# A nanobody at the surface of the toxin YoeB

Our target was YoeB, a ribonuclease from a bacterial toxin-antitoxin system, and our binder was a nanobody of 126 residues.

The target sequence: MKLIFSEQSWSDYLYWQQIDKKIIKRINELIKDIKRTPFSGIGKPEPLKHNLAGFWSRRITDEHRLIYRITDSAIEIASCRYHY

The starting nanobody: EVQLVESGGGLVQPGGSLRLSCAASGFTFSNYNMYWVRQAPGKGLEWVATILGKSGRKYYVDSVKGRFTISRDNAKKSLYLQMNSLRAEDTAVYYCARDYNGPSGSSPDEDWGLYRGQGTLVTVSS

Predicted starting complex, target first:
Amino acid sequence: MKLIFSEQSWSDYLYWQQIDKKIIKRINELIKDIKRTPFSGIGKPEPLKHNLAGFWSRRITDEHRLIYRITDSAIEIASCRYHY
Amino acid sequence: EVQLVESGGGLVQPGGSLRLSCAASGFTFSNYNMYWVRQAPGKGLEWVATILGKSGRKYYVDSVKGRFTISRDNAKKSLYLQMNSLRAEDTAVYYCARDYNGPSGSSPDEDWGLYRGQGTLVTVSS
Repeated sequence: MKLIFSEQSWSDYLYWQQIDKKIIKRINELIKDIKRTPFSGIGKPEPLKHNLAGFWSRRITDEHRLIYRITDSAIEIASCRYHY
Repeated sequence: EVQLVESGGGLVQPGGSLRLSCAASGFTFSNYNMYWVRQAPGKGLEWVATILGKSGRKYYVDSVKGRFTISRDNAKKSLYLQMNSLRAEDTAVYYCARDYNGPSGSSPDEDWGLYRGQGTLVTVSS
């Protein structure tokens, strides 16, 4: 299964690489757990509504979320900064 | 109108088996990932299993792996959950669900962003 970052999520990821390595470590742990169990696990995974229907959320911190979608071929990371 | 109607629940002894069914209508069934979620008495909703719409890839919560099997029949617009080696901890109302994309500002499931049916009760008791 491929891991795909959108332009937004890659920009978020690079931001965290420069600003806060603890946040990057948390994001990496969340992605590892998504690969193991996409709909349960750490970070309180929740399905999203409305314009984000089909996407799931896991908590990075109180202010930041990892937004992702599971497709037939990939884990798609939509964003990893801010609260949708 | 989107409808999901669950059936097949009942009373069963520990170690027993049940097969849940879900009849779907009002949408293109094969385009949607489908889910089983459950709610134990006095508890919140728990995700149980997912089956992807196109590939049919299956995912399970750890507590049911090896015991439960999710499946779908896109021609019959039906979702299934085969539950084997049932335990008391599996006692819950089981809901068939799909991703919710209804009108802005309204949701029939305030706790989760999934559209779910009315549920079918599974009781595992000796």

The site lay mostly in loops. YoeB offered nonpolar surface at P38, F39, P47, W56 and I70, a polar pair at K49 and H50, the small residues A53 and G54, and an acid at D72. Numbering runs sequentially along each chain, with no antibody scheme.

Every structure and binding outcome here came from computation rather than experiment. A script chose the edits and made each variant from the best design so far, which I'll call the incumbent.

## Around the target's G54 and F39

We began with D99L, in CDR3, where the binder's aspartate rested against target G54. The variant showed greatly reduced predicted binding. No reliable pose emerged, so I can only infer that a branched, nonpolar side chain was a poor partner for the exposed backbone of a glycine.

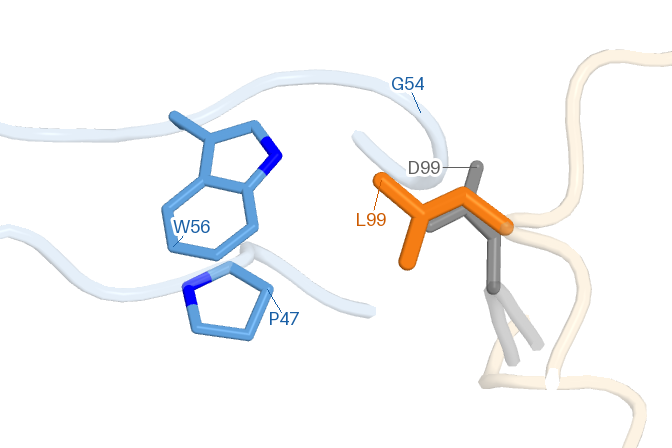
D99L near target P47, G54 and W56, with the old side chain in gray, the new one in orange and target residues in blue. Here and below, any dashes link polar atoms that lie close in one sampled model; the text goes by what most predictions agree on, which may be fewer bonds.

Next came Y35V+T50L. Binder Y35, in CDR1, lay against target F39 and W56, while T50, in CDR2, also met F39. On this prediction, the pair would make binding far weaker. The nanobody could not be placed with confidence. Valine may have left a hollow beside the aromatic rings, or leucine may have crowded them, but we cannot separate the two.

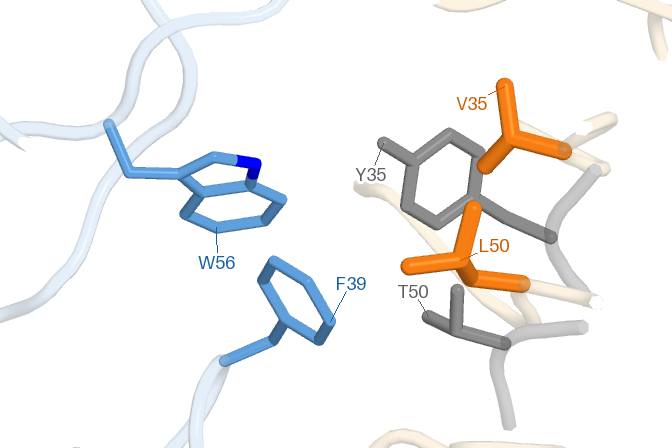
Y35V+T50L beside target F39 and W56.

## CDR3 and the target loop from P47 to H50

S106D put an acid in place of a CDR3 serine that had no lasting contact with YoeB. Predicted affinity was higher than the incumbent's, and the edit was carried forward. The aspartate found no steady partner either, so the contacts did not explain the gain.

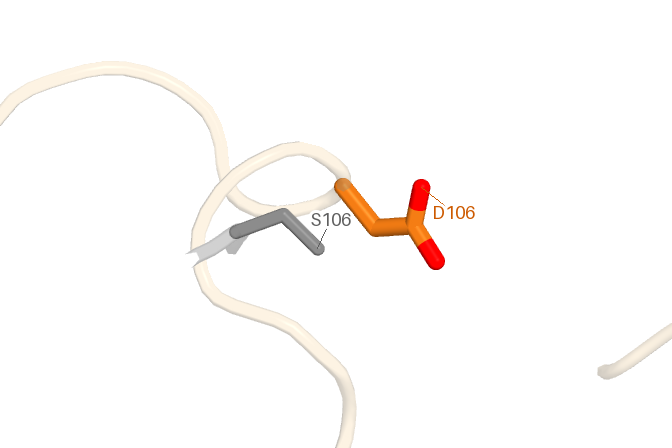
S106D, with no target residue near enough to draw.

P108S+W112Y changed two more CDR3 residues: a proline with no regular partner, and a tryptophan lying on target P47. In this variant, the modelled interaction was strengthened, and it became the incumbent. Y112 still covered P47, while S108 stayed free. Binder S104 now met target H50, and binder G113 lost a backbone hydrogen bond with P47. Aromatic rings stack well on proline, and the smaller ring apparently sufficed, though neither edit could take the credit alone.

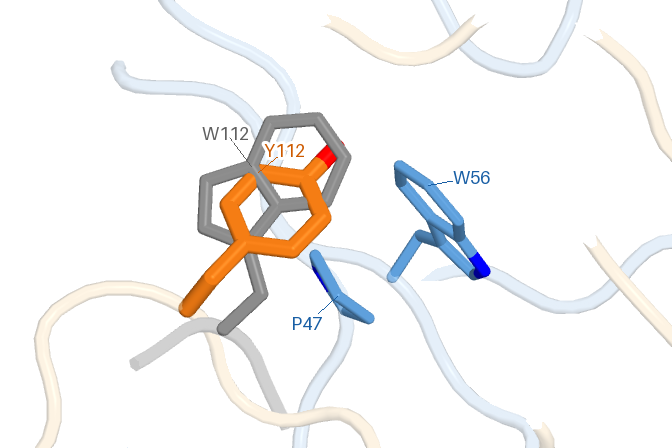
W112Y with target P47 and W56.

R57I+Y100V+L114T reached across the interface. In CDR2, R57 hydrogen-bonded to the backbone of target D72. In CDR3, Y100 lay along target K49 and H50, sharing a backbone hydrogen bond with the latter, and L114 touched target P47. The predicted outcome was a severely destabilized complex, with no trustworthy pose. All three replacements were shorter and branched close to the backbone, so lost reach was a plausible cause.

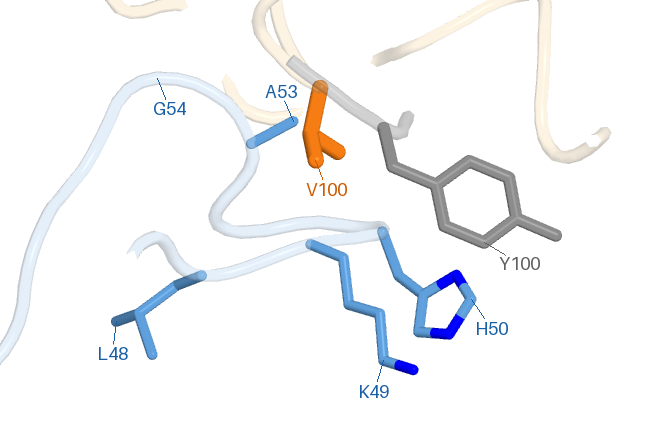
Y100V with target L48, K49, H50, A53 and G54, the variant laid onto the earlier design's pose.

S108T added a methyl group to a CDR3 serine with no steady hold on the target. The computed consequence for complex formation was essentially no difference, and S108 stayed. The threonine was just as unengaged. Binder D109 gained a salt bridge to target K49, with no evident benefit.

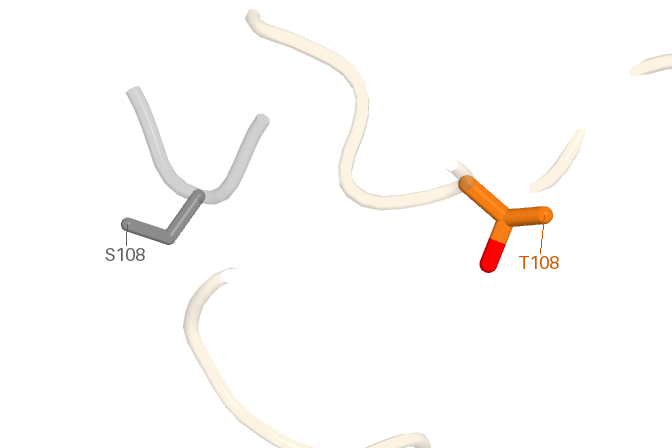
S108T, with the old binder laid onto the new pose and no target residue near enough to draw.

G113R replaced a CDR3 glycine that just grazed target P47, L48 and K49. The variant showed sharply reduced predicted binding, and its placement was uncertain. Arginine may have been too large, brought positive charge too near K49, or resisted a backbone shape that glycine allowed.

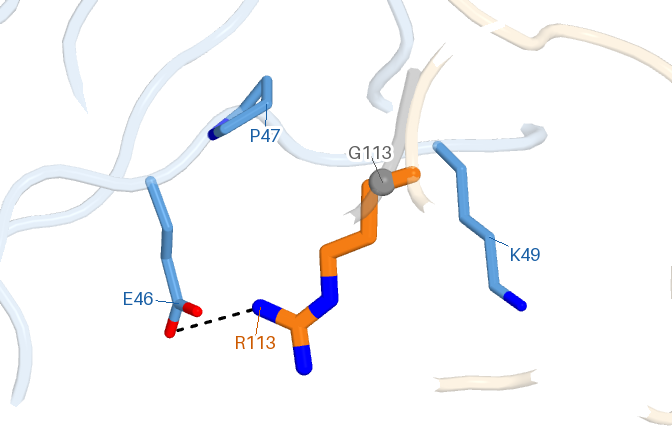
G113R near target E46, P47 and K49.

Next door, L114F exchanged the leucine on target P47 for an aromatic ring. On this prediction, the edit would make binding weaker, so leucine remained. The phenylalanine kept P47 and even reached target W56. Touching more of the target need not mean fitting it better, and the rigid ring may have strained the surrounding packing.

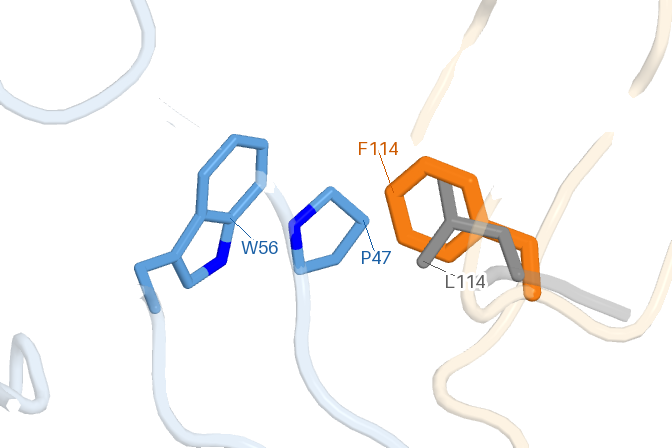
L114F with target P47 and W56.

## Polar contacts at the target's D72, K49 and H50

G53P took us to CDR2, where the glycine had no consistent target contact. Against the incumbent, predicted affinity was higher, and the proline was kept. It settled against target D72. Binder L52 now packed against target I70 and D72, and binder N33 hydrogen-bonded to the I70 backbone. Proline restricts a loop's motion, so it probably held its neighbors in a shape suited to this surface.

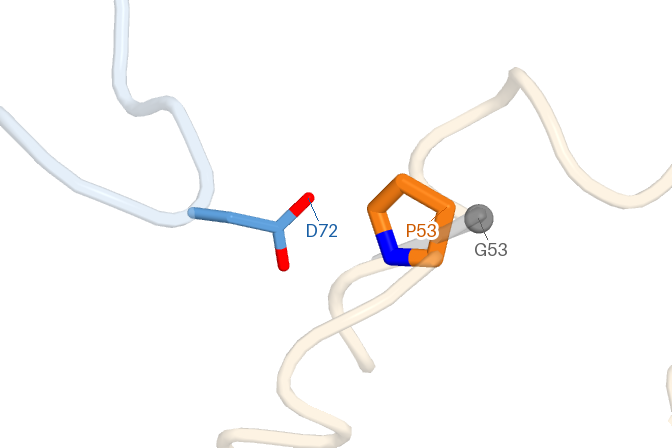
G53P beside target D72.

Back in CDR3, S107D altered a serine that only brushed target K49. In this variant, the modelled interaction was preserved at about the same strength, and the incumbent stood. The aspartate packed against K49, formed a salt bridge with it and hydrogen-bonded to target H50. Charged groups must shed water to pair up, and that cost may have cancelled the benefit.

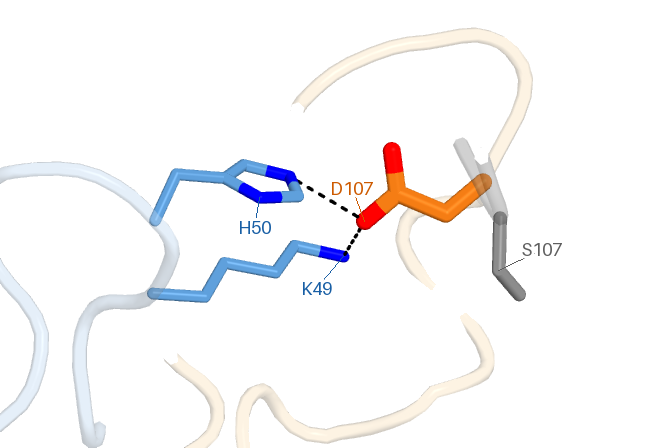
S107D with target K49 and H50.

G105D+S107D combined that edit with a second acid, at a CDR3 glycine in glancing contact with target H50. The predicted outcome was a complex of much the same stability, and neither edit was adopted. This time neither aspartate held a steady contact, which suggested that the bridge to K49 was easily given up.

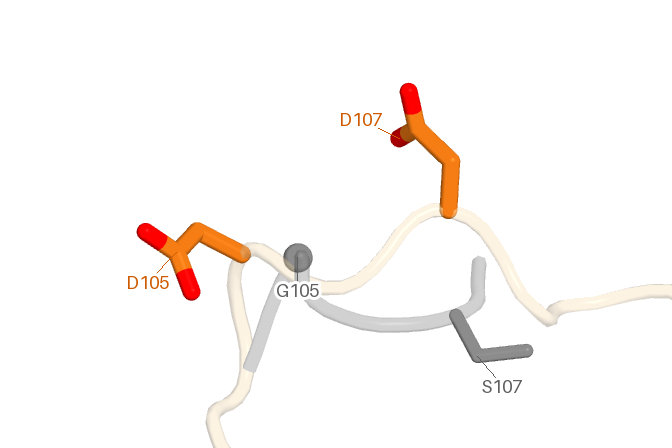
G105D+S107D, with no target residue near enough to draw.

S55H changed a CDR2 serine that sat against target D72 and hydrogen-bonded to it through both backbone and side chain. For complex formation, the computed consequence was little difference, so serine stayed. Histidine kept the packing and the backbone bond, but not the side-chain bond. Binder P53 and K54 drew away from D72, and N33 lost its bond to target I70, while L52 gained target T71. This edge seemed able to rearrange at little cost.

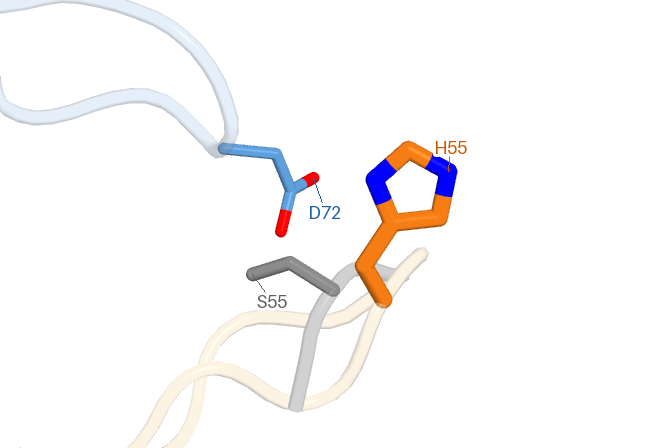
S55H beside target D72.

## CDR3 against the target's H50, A53 and G54

D99E lengthened the binder's aspartate, which by now touched both A53 and G54 of the target, by one carbon. The variant showed reduced predicted binding. Glutamate kept only G54, and the backbones of binder Y100 and G102 lost their hydrogen bonds to target H50. Since the charge was unchanged, the extra length was the likely problem.

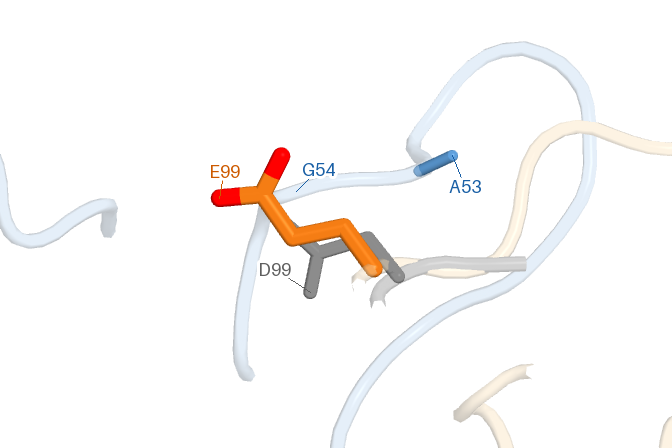
D99E with target A53 and G54.

D99E+P103S added a change at a CDR3 proline whose backbone hydrogen-bonded to target H50. On this prediction, the pair would make binding weaker than the incumbent's. E99 again met only G54, and S103 had no steady partner. Binder Y100 lost its packing and backbone bond with H50, and binder Y59 left target I70. The serine evidently could not make up for the longer acid.

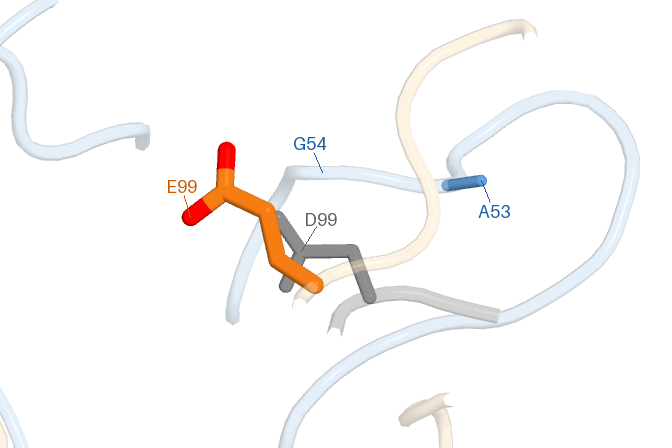
D99E, from the paired edit, with target A53 and G54.

D99L+P103S+Y112T changed those same two residues, along with the binder's tyrosine on target P47. The predicted outcome was a greatly destabilized complex. Leucine reached target P47, G54 and W56, but T112 scarcely met P47 and S103 was unengaged. Y100 again parted from H50, and Y59 from I70. The result fitted the earlier trouble with leucine, although removing the aromatic ring may also have mattered.

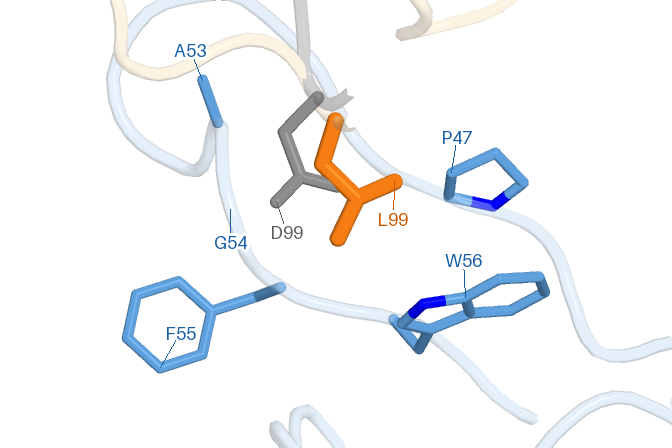
D99L among target P47, A53, G54, F55 and W56.

N101S+P103S+S107D also lay within CDR3. N101 lightly touched target H50 and A53, P103 made its backbone bond to H50, and S107 skimmed target K49. The computed consequence for complex formation was a gain, and all three edits were carried forward.

Afterward, S101 only grazed A53, D107 only grazed H50, and S103 had no steady contact. Binder Y59 lost target I70, D99 lost A53, and Y100 lost its backbone bond with H50. These contacts did not explain the gain. S107D alone had been neutral, and the other edits were never isolated, so the credit belonged to the combination.

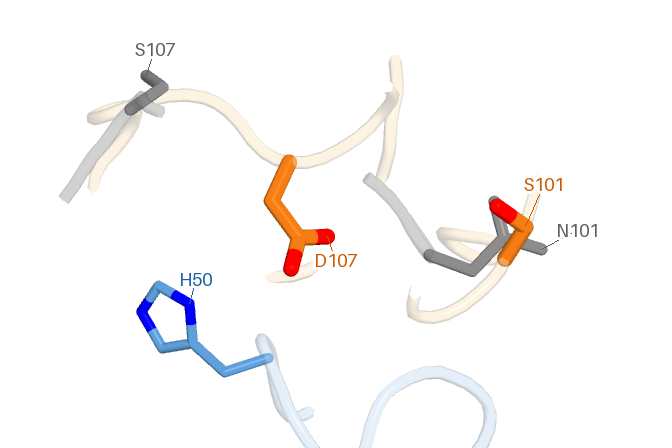
S107D and N101S with target H50, the old binder laid onto the new pose.

On that incumbent, D99Y put a large ring where the aspartate met target G54. Predicted affinity was far lower, and no dependable pose was found. As with leucine and glutamate, I would infer that the space suited a shorter, polar side chain.

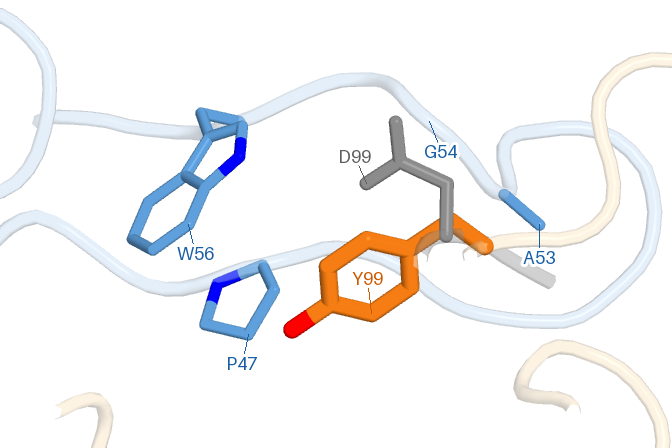
D99Y near target P47, A53, G54 and W56.

D99E+G102S changed that aspartate together with a CDR3 glycine at the fringe of target H50 and A53. In this variant, the modelled interaction was weakened, and the incumbent remained. E99 still lay on G54, and S102 made the same faint contacts as glycine. The contacts offered little explanation, but the loss matched every other variant carrying this glutamate.

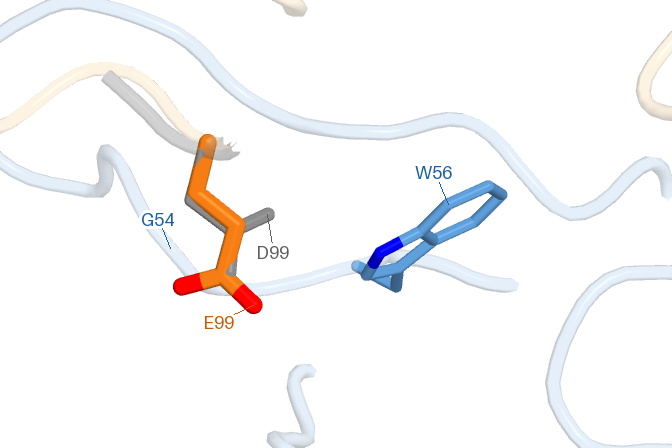
D99E with target G54 and W56.

## The whole interface

The best design overall carried G53P+N101S+P103S+S106D+S107D+P108S+W112Y. Its predicted binding was far better than that of the starting nanobody, and its interface was modelled with confidence.

The final sequence: EVQLVESGGGLVQPGGSLRLSCAASGFTFSNYNMYWVRQAPGKGLEWVATILPKSGRKYYVDSVKGRFTISRDNAKKSLYLQMNSLRAEDTAVYYCARDYSGSSGDDSDEDYGLYRGQGTLVTVSS

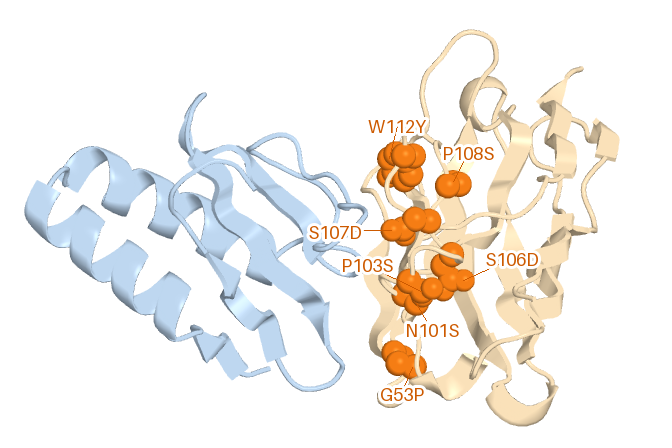
The final complex, with the target in pale blue, the binder in pale orange and the side chains that differ from the start as orange spheres.

So what did YoeB want from a binder? The predictions favored aromatic packing around target F39, supplied by binder Y35, W47 and Y59 alongside the small T50, with Y35 also packing against and hydrogen-bonding to target W56. On target P47, they favored an aromatic ring at binder position 112 and leucine over phenylalanine at 114, with glycine between them. Binder Y100 lay along target K49.

Opposite target I70 and D72, they favored a CDR2 with proline at 53, packing from L52 and hydrogen bonds from the backbones of K54 and S55, joined by N33 from CDR1. Opposite target G54, they favored the short aspartate at binder position 99 over every replacement tried.

The predictions argued against enlarging binder residues 99, 113 or 114, and against the combined edits that traded interface aromatics for small branched side chains. The loosely engaged middle of CDR3 was more forgiving and did well with serines and aspartates, though a new salt bridge there was not enough to improve predicted binding.